# Side-chain changes in a nanobody against peptidyl-prolyl cis-trans isomerase

The target is a peptidyl-prolyl cis-trans isomerase: MRSFITLLCSLTALTFSACQSSSQSTKSAAEPKESSSQVEAPIVTDIDIALYTSAGVIEAKLYASKTPVTVANFLNLAQRGYYNGLRFHRVIPDFMIQGGDPYGTGAGGPGYRFEDEFHPALRHNRAGIFSMANAGPGTNGSQFFITHKATSWLDQRHSVFGEVTKGQSVVNKIRQGATIERIEILDSTDALFAQQARRIAAWNRVLVANGY

The starting nanobody, numbered sequentially along its chain, is: EVQLQASGGGLVQAGGSLRLSCAASGRTSDILTVAWFRQAPGKEREFVTAIELRVDRTSYTDSVKGRFTISRDNAKNTVYLEMNSLKPEDTAVYYCATTLVIRAGSVSSEEAYNYWGQGTQVTVSS

Here is the predicted structure of the unmutated complex.
Amino acid sequence: MRSFITLLCSLTALTFSACQSSSQSTKSAAEPKESSSQVEAPIVTDIDIALYTSAGVIEAKLYASKTPVTVANFLNLAQRGYYNGLRFHRVIPDFMIQGGDPYGTGAGGPGYRFEDEFHPALRHNRAGIFSMANAGPGTNGSQFFITHKATSWLDQRHSVFGEVTKGQSVVNKIRQGATIERIEILDSTDALFAQQARRIAAWNRVLVANGY
Amino acid sequence: EVQLQASGGGLVQAGGSLRLSCAASGRTSDILTVAWFRQAPGKEREFVTAIELRVDRTSYTDSVKGRFTISRDNAKNTVYLEMNSLKPEDTAVYYCATTLVIRAGSVSSEEAYNYWGQGTQVTVSS
């Protein structure tokens, strides 16, 4: 039963205060040549991680240079401890392992959704691909999967964002219920998080509101 | 690139049975989940049942548990809905739907299904 009357009523009082001017108004003439600099943002490079699980360690490279929105989401959740203690709630032998649901049921997520991020160089063409689970176009949240083998029919339907660099044997022996203990970020996120700062701020407002 | 044909509807007396079929063509080996939804006159479309093909996991809405059974015939690329002990409130247009995505949401959510069949009418008279 859901019957909420949304009553949104706010009276905004506009007050204007007379401004007391500063007592200092000195201005030198000469303008420096430091006009609108065309300084390019720092180059975003790919970011290595170590995913510590109850079955062992999986090392991976996340493709921040190609899918920066998706990698920023994953790493922001990781640095906030969002994934700590979550399970691989869905494991299908010879296909993939899936985790990142705070409820462990497949129905959960971080409280926000974002667009798909497809890159032509990134495909489900081998074991160890990191890719986003979703509920249709533009419904990425926190759930992700790691492949046991090529799953090429998922191309252009799931955003690939990384690959295993060491520990595919750990991926292959993970069973349903195995846990993510923590995620260690092995490279700087500064360039990536600066690039994606507005998105991260919006996501963090939702995460804080939901107790993360 | 997946097409679905739903069939098997009709008129039946309360307490009777029907079997609906959802025949798939195209890239059928890539289908991960098949679901049935229904829409009664004047109501929103609602989830009935689903089968996750690689693990044979079935889900049912509460009002049909014990009366409806979803199953599949891989040789015919067809999913069936066996409906027993039908009630007048089961009267609706029934739709089958599929998805090829790794689901991150409820199996009952319409947005997760990329391909939809035409509806087939089921009418249960009292």

All structures and effects described here are predicted, and none rests on measurement.

## CDR3 and the target's loops

The first mutant combines R103T and S106F in the binder's CDR3. Arg103 hydrogen-bonds through its backbone to target Gln98, while Ser106 grazes target Ala107. The predicted outcome is a loss of affinity, so the starting design remains the current lead. Thr103 keeps the bond and Phe106 rests against target Ala107, but binder Leu100 loses target Arg157, and binder Ala112 loses target Ala135. The pair may shift the loop.

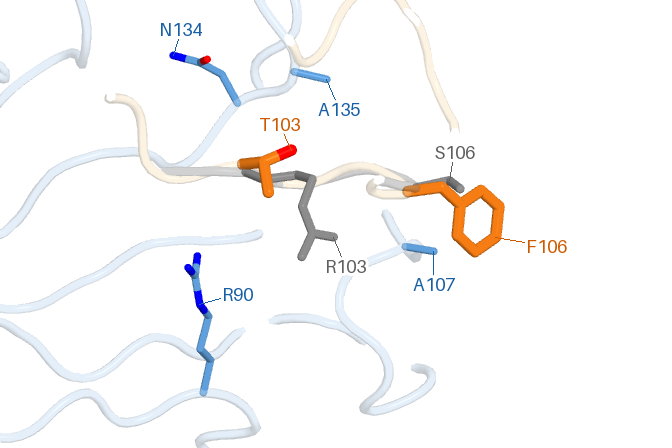
R103T and S106F near target Arg90, Ala107 and Ala135, with old side chains gray, new ones orange and target residues blue. These views use one predicted model apiece and draw its polar contacts as dashes; the discussion ignores those that don't recur across predictions.

R103V with E111K alters the same Gln98-bonding position and reverses the charge of Glu111, which forms a salt bridge with target Arg113. The computed effect on binding is strongly unfavorable. No reliable pose emerges, though repulsion between the new lysine and target Arg113 is a plausible contributor.

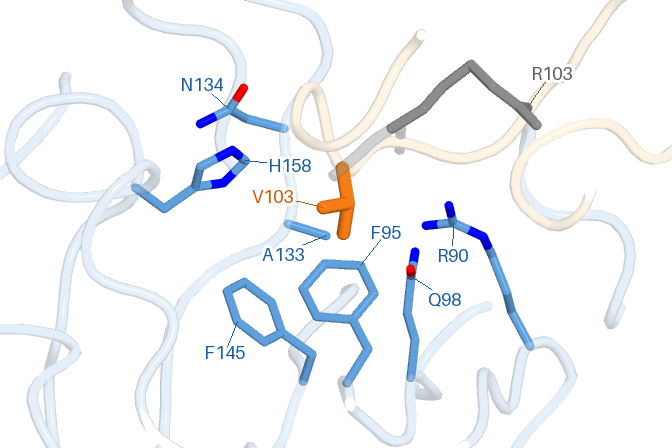
R103V among target Arg90, Phe95, Gln98 and Asn134.

G105R and A112G change two CDR3 residues that make backbone hydrogen bonds, Gly105 to target Gly106 and Ala112 to target Ala135, against which it also packs. With both applied, binding should strengthen, and this mutant becomes the current lead. Both bonds survive, binder Arg105 and Glu111 now touch target Ala135, and binder Val101 reaches target Arg157. The added packing may outweigh the like charges of Arg105 and target Arg113, but neither change can be credited alone.

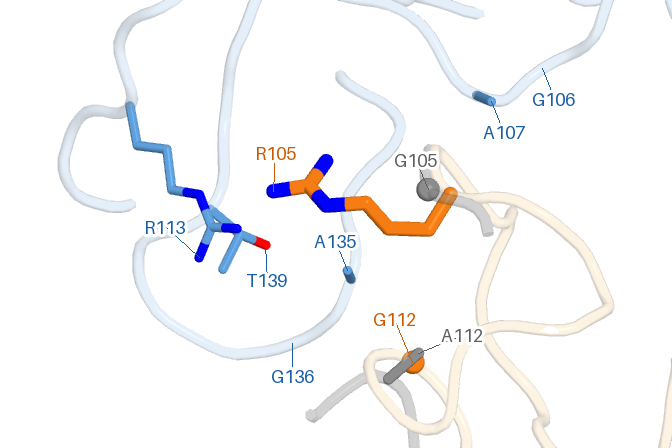
G105R and A112G beside target Gly106, Arg113 and Ala135.

## The hydrophobic pocket and its surroundings

L32F enlarges a CDR1 residue lying against target Phe95, and G112L adds a side chain to the glycine bonded to target Ala135. For this pair, the prediction is a large loss of affinity. Phe32 additionally reaches target Leu154, but Leu112 touches target Ala135 without the hydrogen bond, and binder Val101, Ile102 and Glu111 all lose packing. Bulk at 112 may displace CDR3.

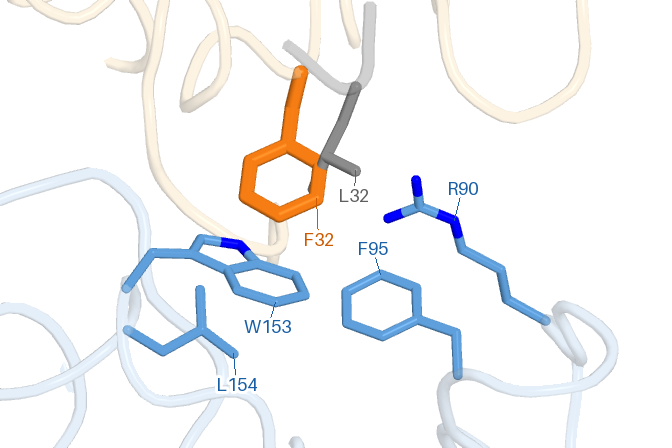
L32F near target Phe95, Trp153 and Leu154.

I102L alters the CDR3 residue that fills a pocket of target Phe95, Met96, Gln98, Ala133, Phe145, Leu154 and His158. Evaluated for binding, it is predicted to be unfavorable. Leucine keeps the backbone bonds to target Asn134 and His158 but leaves Gln98, Ala133 and Leu154, while binder Leu32 and Arg54 lose target Phe95. Since the two side chains are isomers, the pocket appears to select for shape.

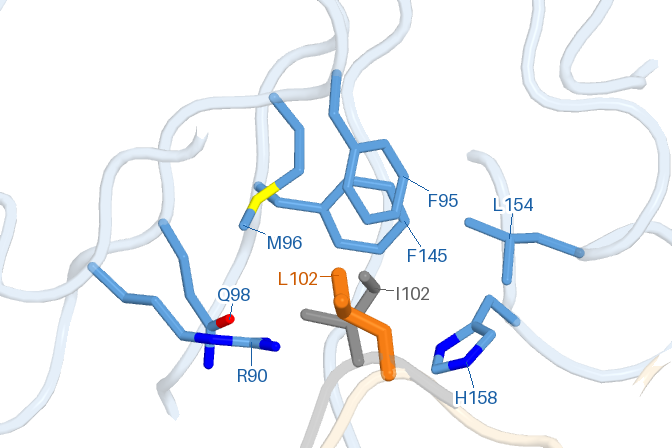
I102L among target Phe95, Met96, Phe145, Leu154 and His158.

E111D shortens the acid that pairs with target Arg113 and touches target Ala135. When it is applied, binding is expected to weaken. Asp111 only brushes either partner, suggesting that the charge needs glutamate's extra methylene to reach the arginine.

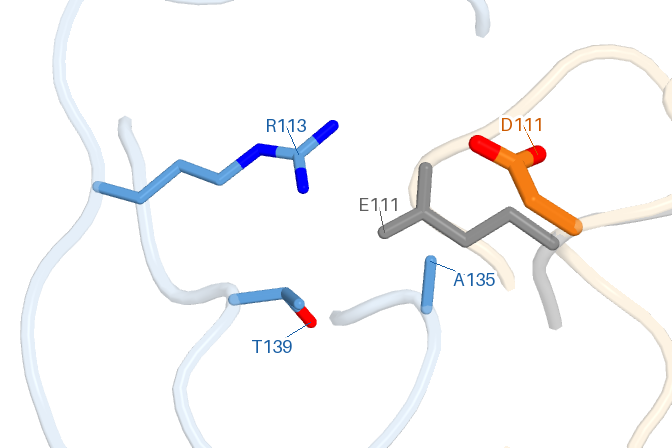
E111D with target Arg113, Ala135 and Thr139.

The next mutant joins I102L, in the pocket, with G112I, at the backbone bond to target Ala135. The predicted outcome is a steep fall in affinity. The complex cannot be placed with confidence, but the fall exceeds that of I102L alone, again suggesting that position 112 tolerates little bulk.

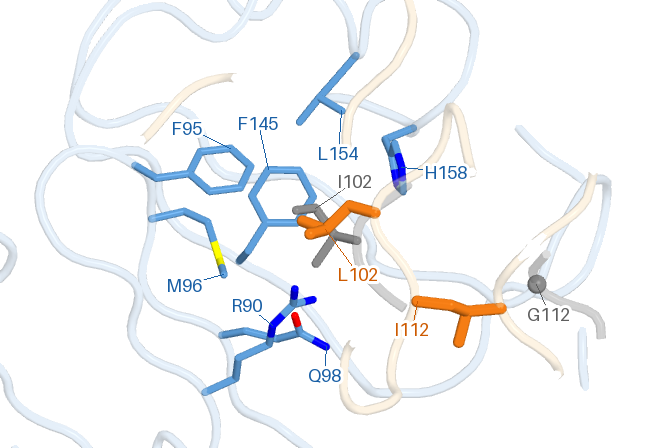
The I102L and G112I mutant, shown around target Phe95, Met96 and Phe145.

V101Y replaces a CDR3 valine touching target Arg157 and His158, while R103S removes a positive charge near target Arg90 at the position bonded to target Gln98. The computed call on binding is about neutral, and the current lead stays. Tyr101 extends to target Gly136 and Pro137, and Ser103 keeps the backbone bond. However, binder Glu111 loses target Arg113 and Ala135, and binder Ile102 loses target Ala133, so gains and losses may cancel.

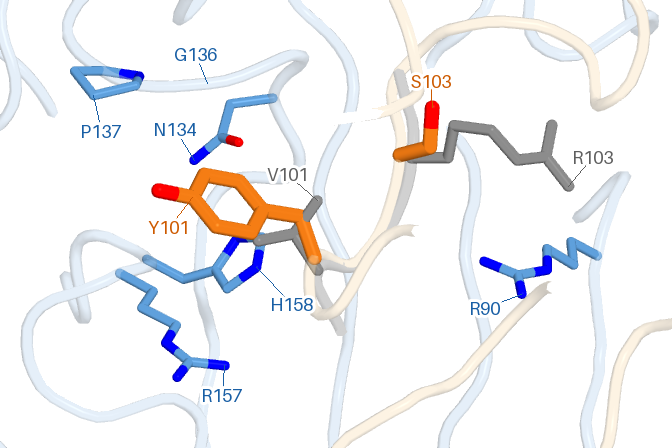
V101Y and R103S near target Arg90, Gly136, Pro137 and Arg157.

## The margins of CDR1 and CDR3

T33A in CDR1 and S108A in CDR3 replace small polar residues that have no lasting contact with the target. Together they should strengthen binding, and both are carried into the current lead. Neither alanine makes a steady contact either, so the contacts do not explain the gain.

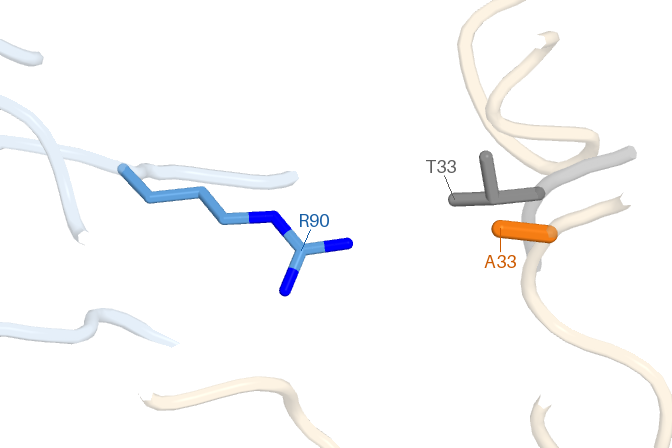
T33A shown with target Arg90.

V101W enlarges the valine on target Arg157 and His158, and R105S trims the arginine lying on target Ala135 near Arg113. The prediction is essentially no change in affinity, and neither is kept. Trp101 retains only target Arg157, and Ser105 only its backbone bond to target Gly106. Elsewhere, binder Asp30 loses a salt bridge to target Arg157, while binder Arg27 moves from that arginine to target Trp153. Less repulsion between like charges may offset the lost contacts.

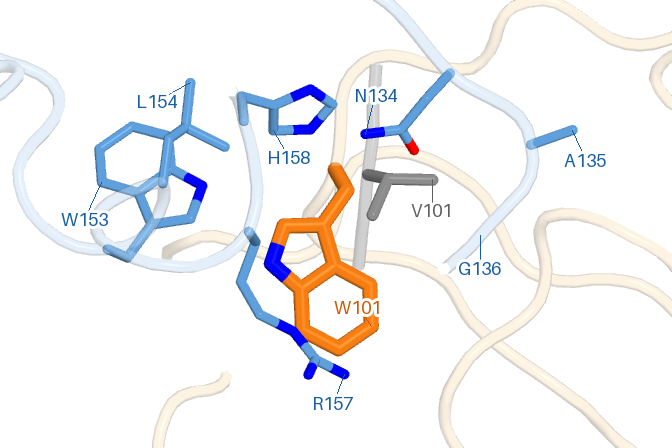
V101W near target Trp153, Arg157 and His158.

R105L changes that same arginine on target Ala135, this time alone. Its modelled effect on binding is unfavorable. Leucine preserves the packing and the backbone bond while removing the charge near target Arg113, so the contacts offer no explanation. A polar side chain may simply suit this site better.

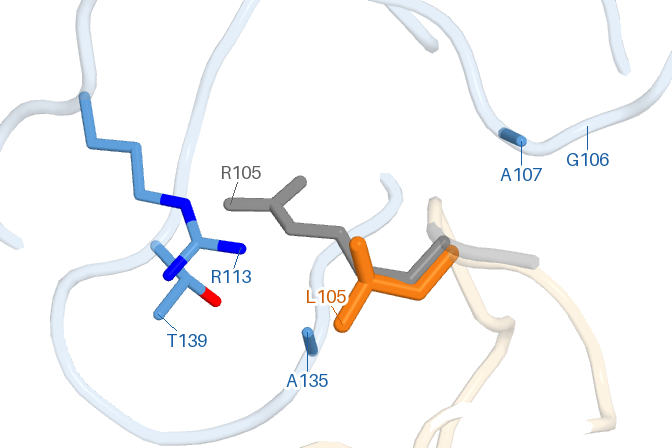
R105L beside target Gly106, Arg113 and Ala135.

E111R reverses the charge paired with target Arg113, and Y113I replaces a CDR3 tyrosine with no stable target contact. With both in place, binding is expected to weaken sharply. No dependable pose is found. As with the lysine tried earlier, a cation at 111 probably repels target Arg113, although losing the binder's tyrosine may also matter.

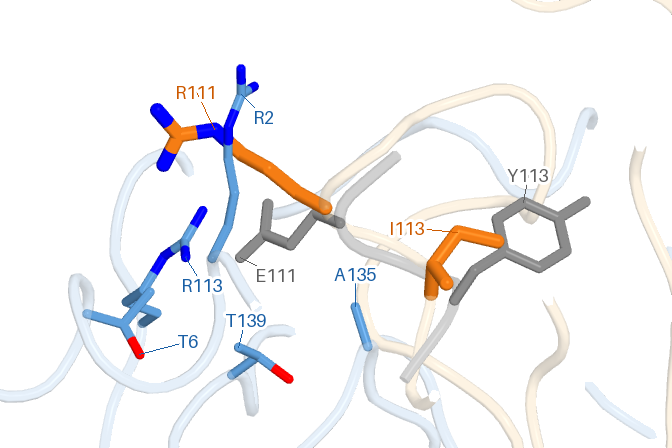
E111R and Y113I laid onto the current lead's pose, near target Arg113, Ala135 and Thr139.

## The target's aromatic edge and flanking arginines

D30T removes the CDR1 acid paired with target Arg157, and R54Y replaces a CDR2 arginine lying against target Phe95 and Trp153. The predicted outcome is lower affinity. Thr30 settles on target Trp153, and Tyr54 on target Ile92 and Phe95. The missing salt bridge is a likely cost, though this mutant does not separate the two changes.

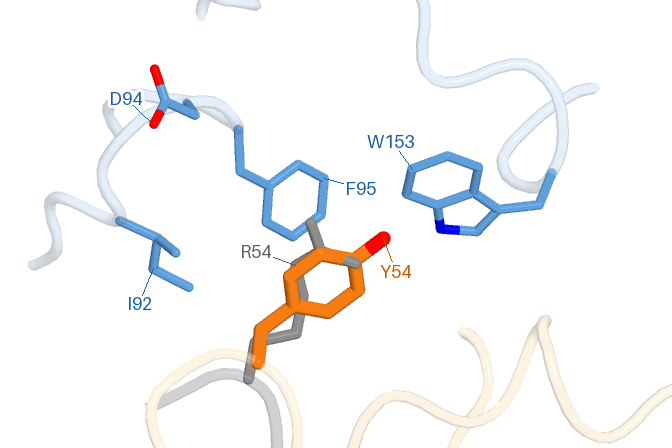
R54Y with target Ile92, Phe95 and Trp153.

R54I changes only the arginine on target Phe95 and Trp153. The computed call on binding is favorable, and the mutant becomes the current lead. Ile54 touches just target Phe95, so added contact is not the explanation. A compact hydrocarbon may suit that ring while avoiding the cost of partly burying a charge.

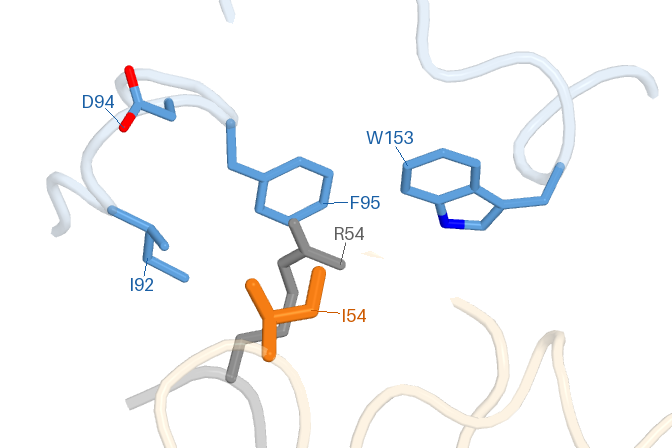
R54I with target Ile92, Phe95 and Trp153.

L100D puts an acid in place of the CDR3 leucine resting on target Arg157. When it is applied, binding should weaken. Asp100 keeps the contact and even adds a salt bridge to that arginine. Perhaps the bridge cannot repay the cost of stripping water from the carboxylate, especially as binder Asp30 already pairs with the same residue.

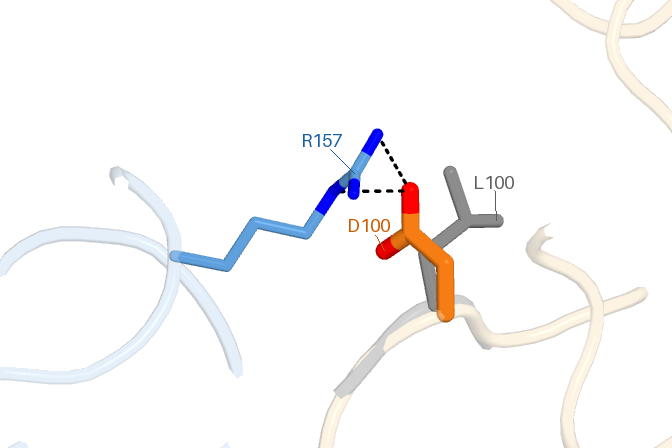
L100D beside target Arg157.

E52I removes the CDR2 acid bridged to target Arg90, and E111D shortens the one bridged to target Arg113. For this pair, a large loss of affinity is predicted. There is no trustworthy pose to inspect. The loss is greater than E111D caused alone in an earlier lead, which suggests that the Glu52 bridge also contributes.

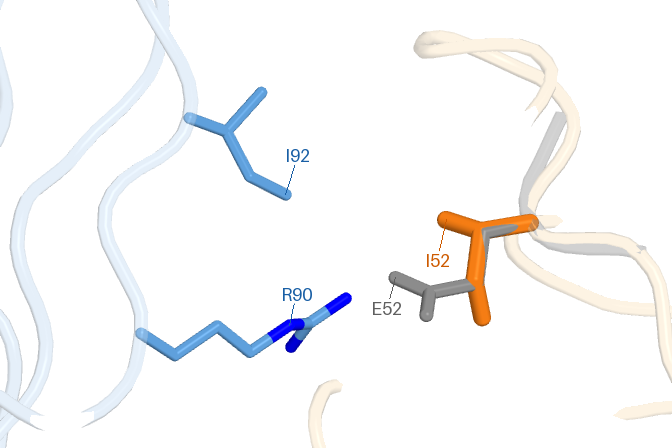
E52I laid onto the current lead's pose, near target Arg90 and Ile92.

D30R reverses the charge of the aspartate that lies against target Arg157 and forms a salt bridge with it. The modelled effect on binding is strongly unfavorable. Arg30 rests on target Trp153 instead, plausibly repelled by its former partner, and this packing appears to be a poor substitute for the ion pair.

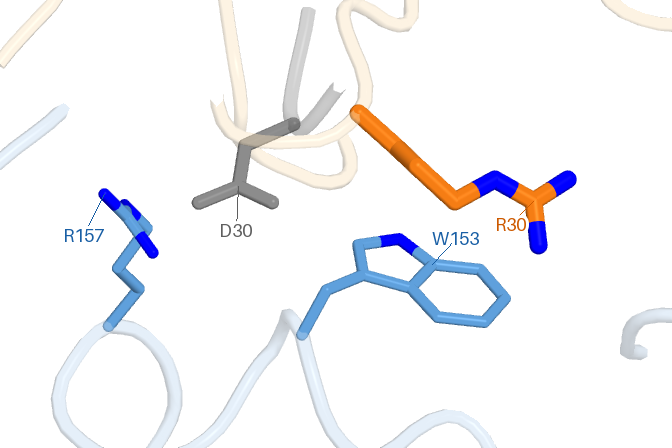
D30R with target Trp153 and Arg157.

## The interface as a whole

The best design carries T33A, R54I, G105R, S108A and A112G. It has a confidently modelled interface and is predicted to bind far better than the starting nanobody.

Its sequence is: EVQLQASGGGLVQAGGSLRLSCAASGRTSDILAVAWFRQAPGKEREFVTAIELIVDRTSYTDSVKGRFTISRDNAKNTVYLEMNSLKPEDTAVYYCATTLVIRARSVASEEGYNYWGQGTQVTVSS

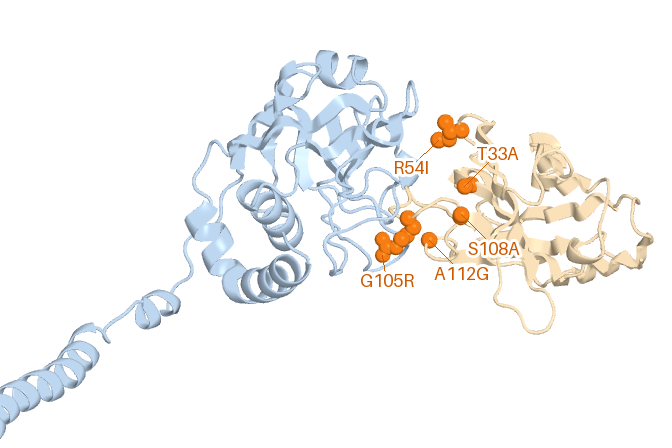
The final complex, with the target pale blue, the binder pale orange and side chains that differ from the start as orange spheres.

The predictions favor a binder anchored by CDR3. Isoleucine at 102 fills the pocket of target Phe95, Met96, Phe145, Leu154 and His158, while the backbone of binder residues 102 to 105 bonds to target Gln98, Gly106, Asn134, Gln143 and His158. Around this anchor, binder acids meet target arginines: Asp30 pairs with Arg157, Glu52 with Arg90, and Glu111, whose full length seems necessary, with Arg113. Isoleucine is preferred at 54, against target Phe95. Arg105 with Gly112, and alanines at 33 and 108, are supported only as pairs.

The predictions argue against removing or reversing those acids, and against leucine at 102 or 105, aspartate at 100 and, judging from paired changes, bulky residues at 112. Aromatic residues at 101 appear tolerated but bring no predicted gain in the combinations tried.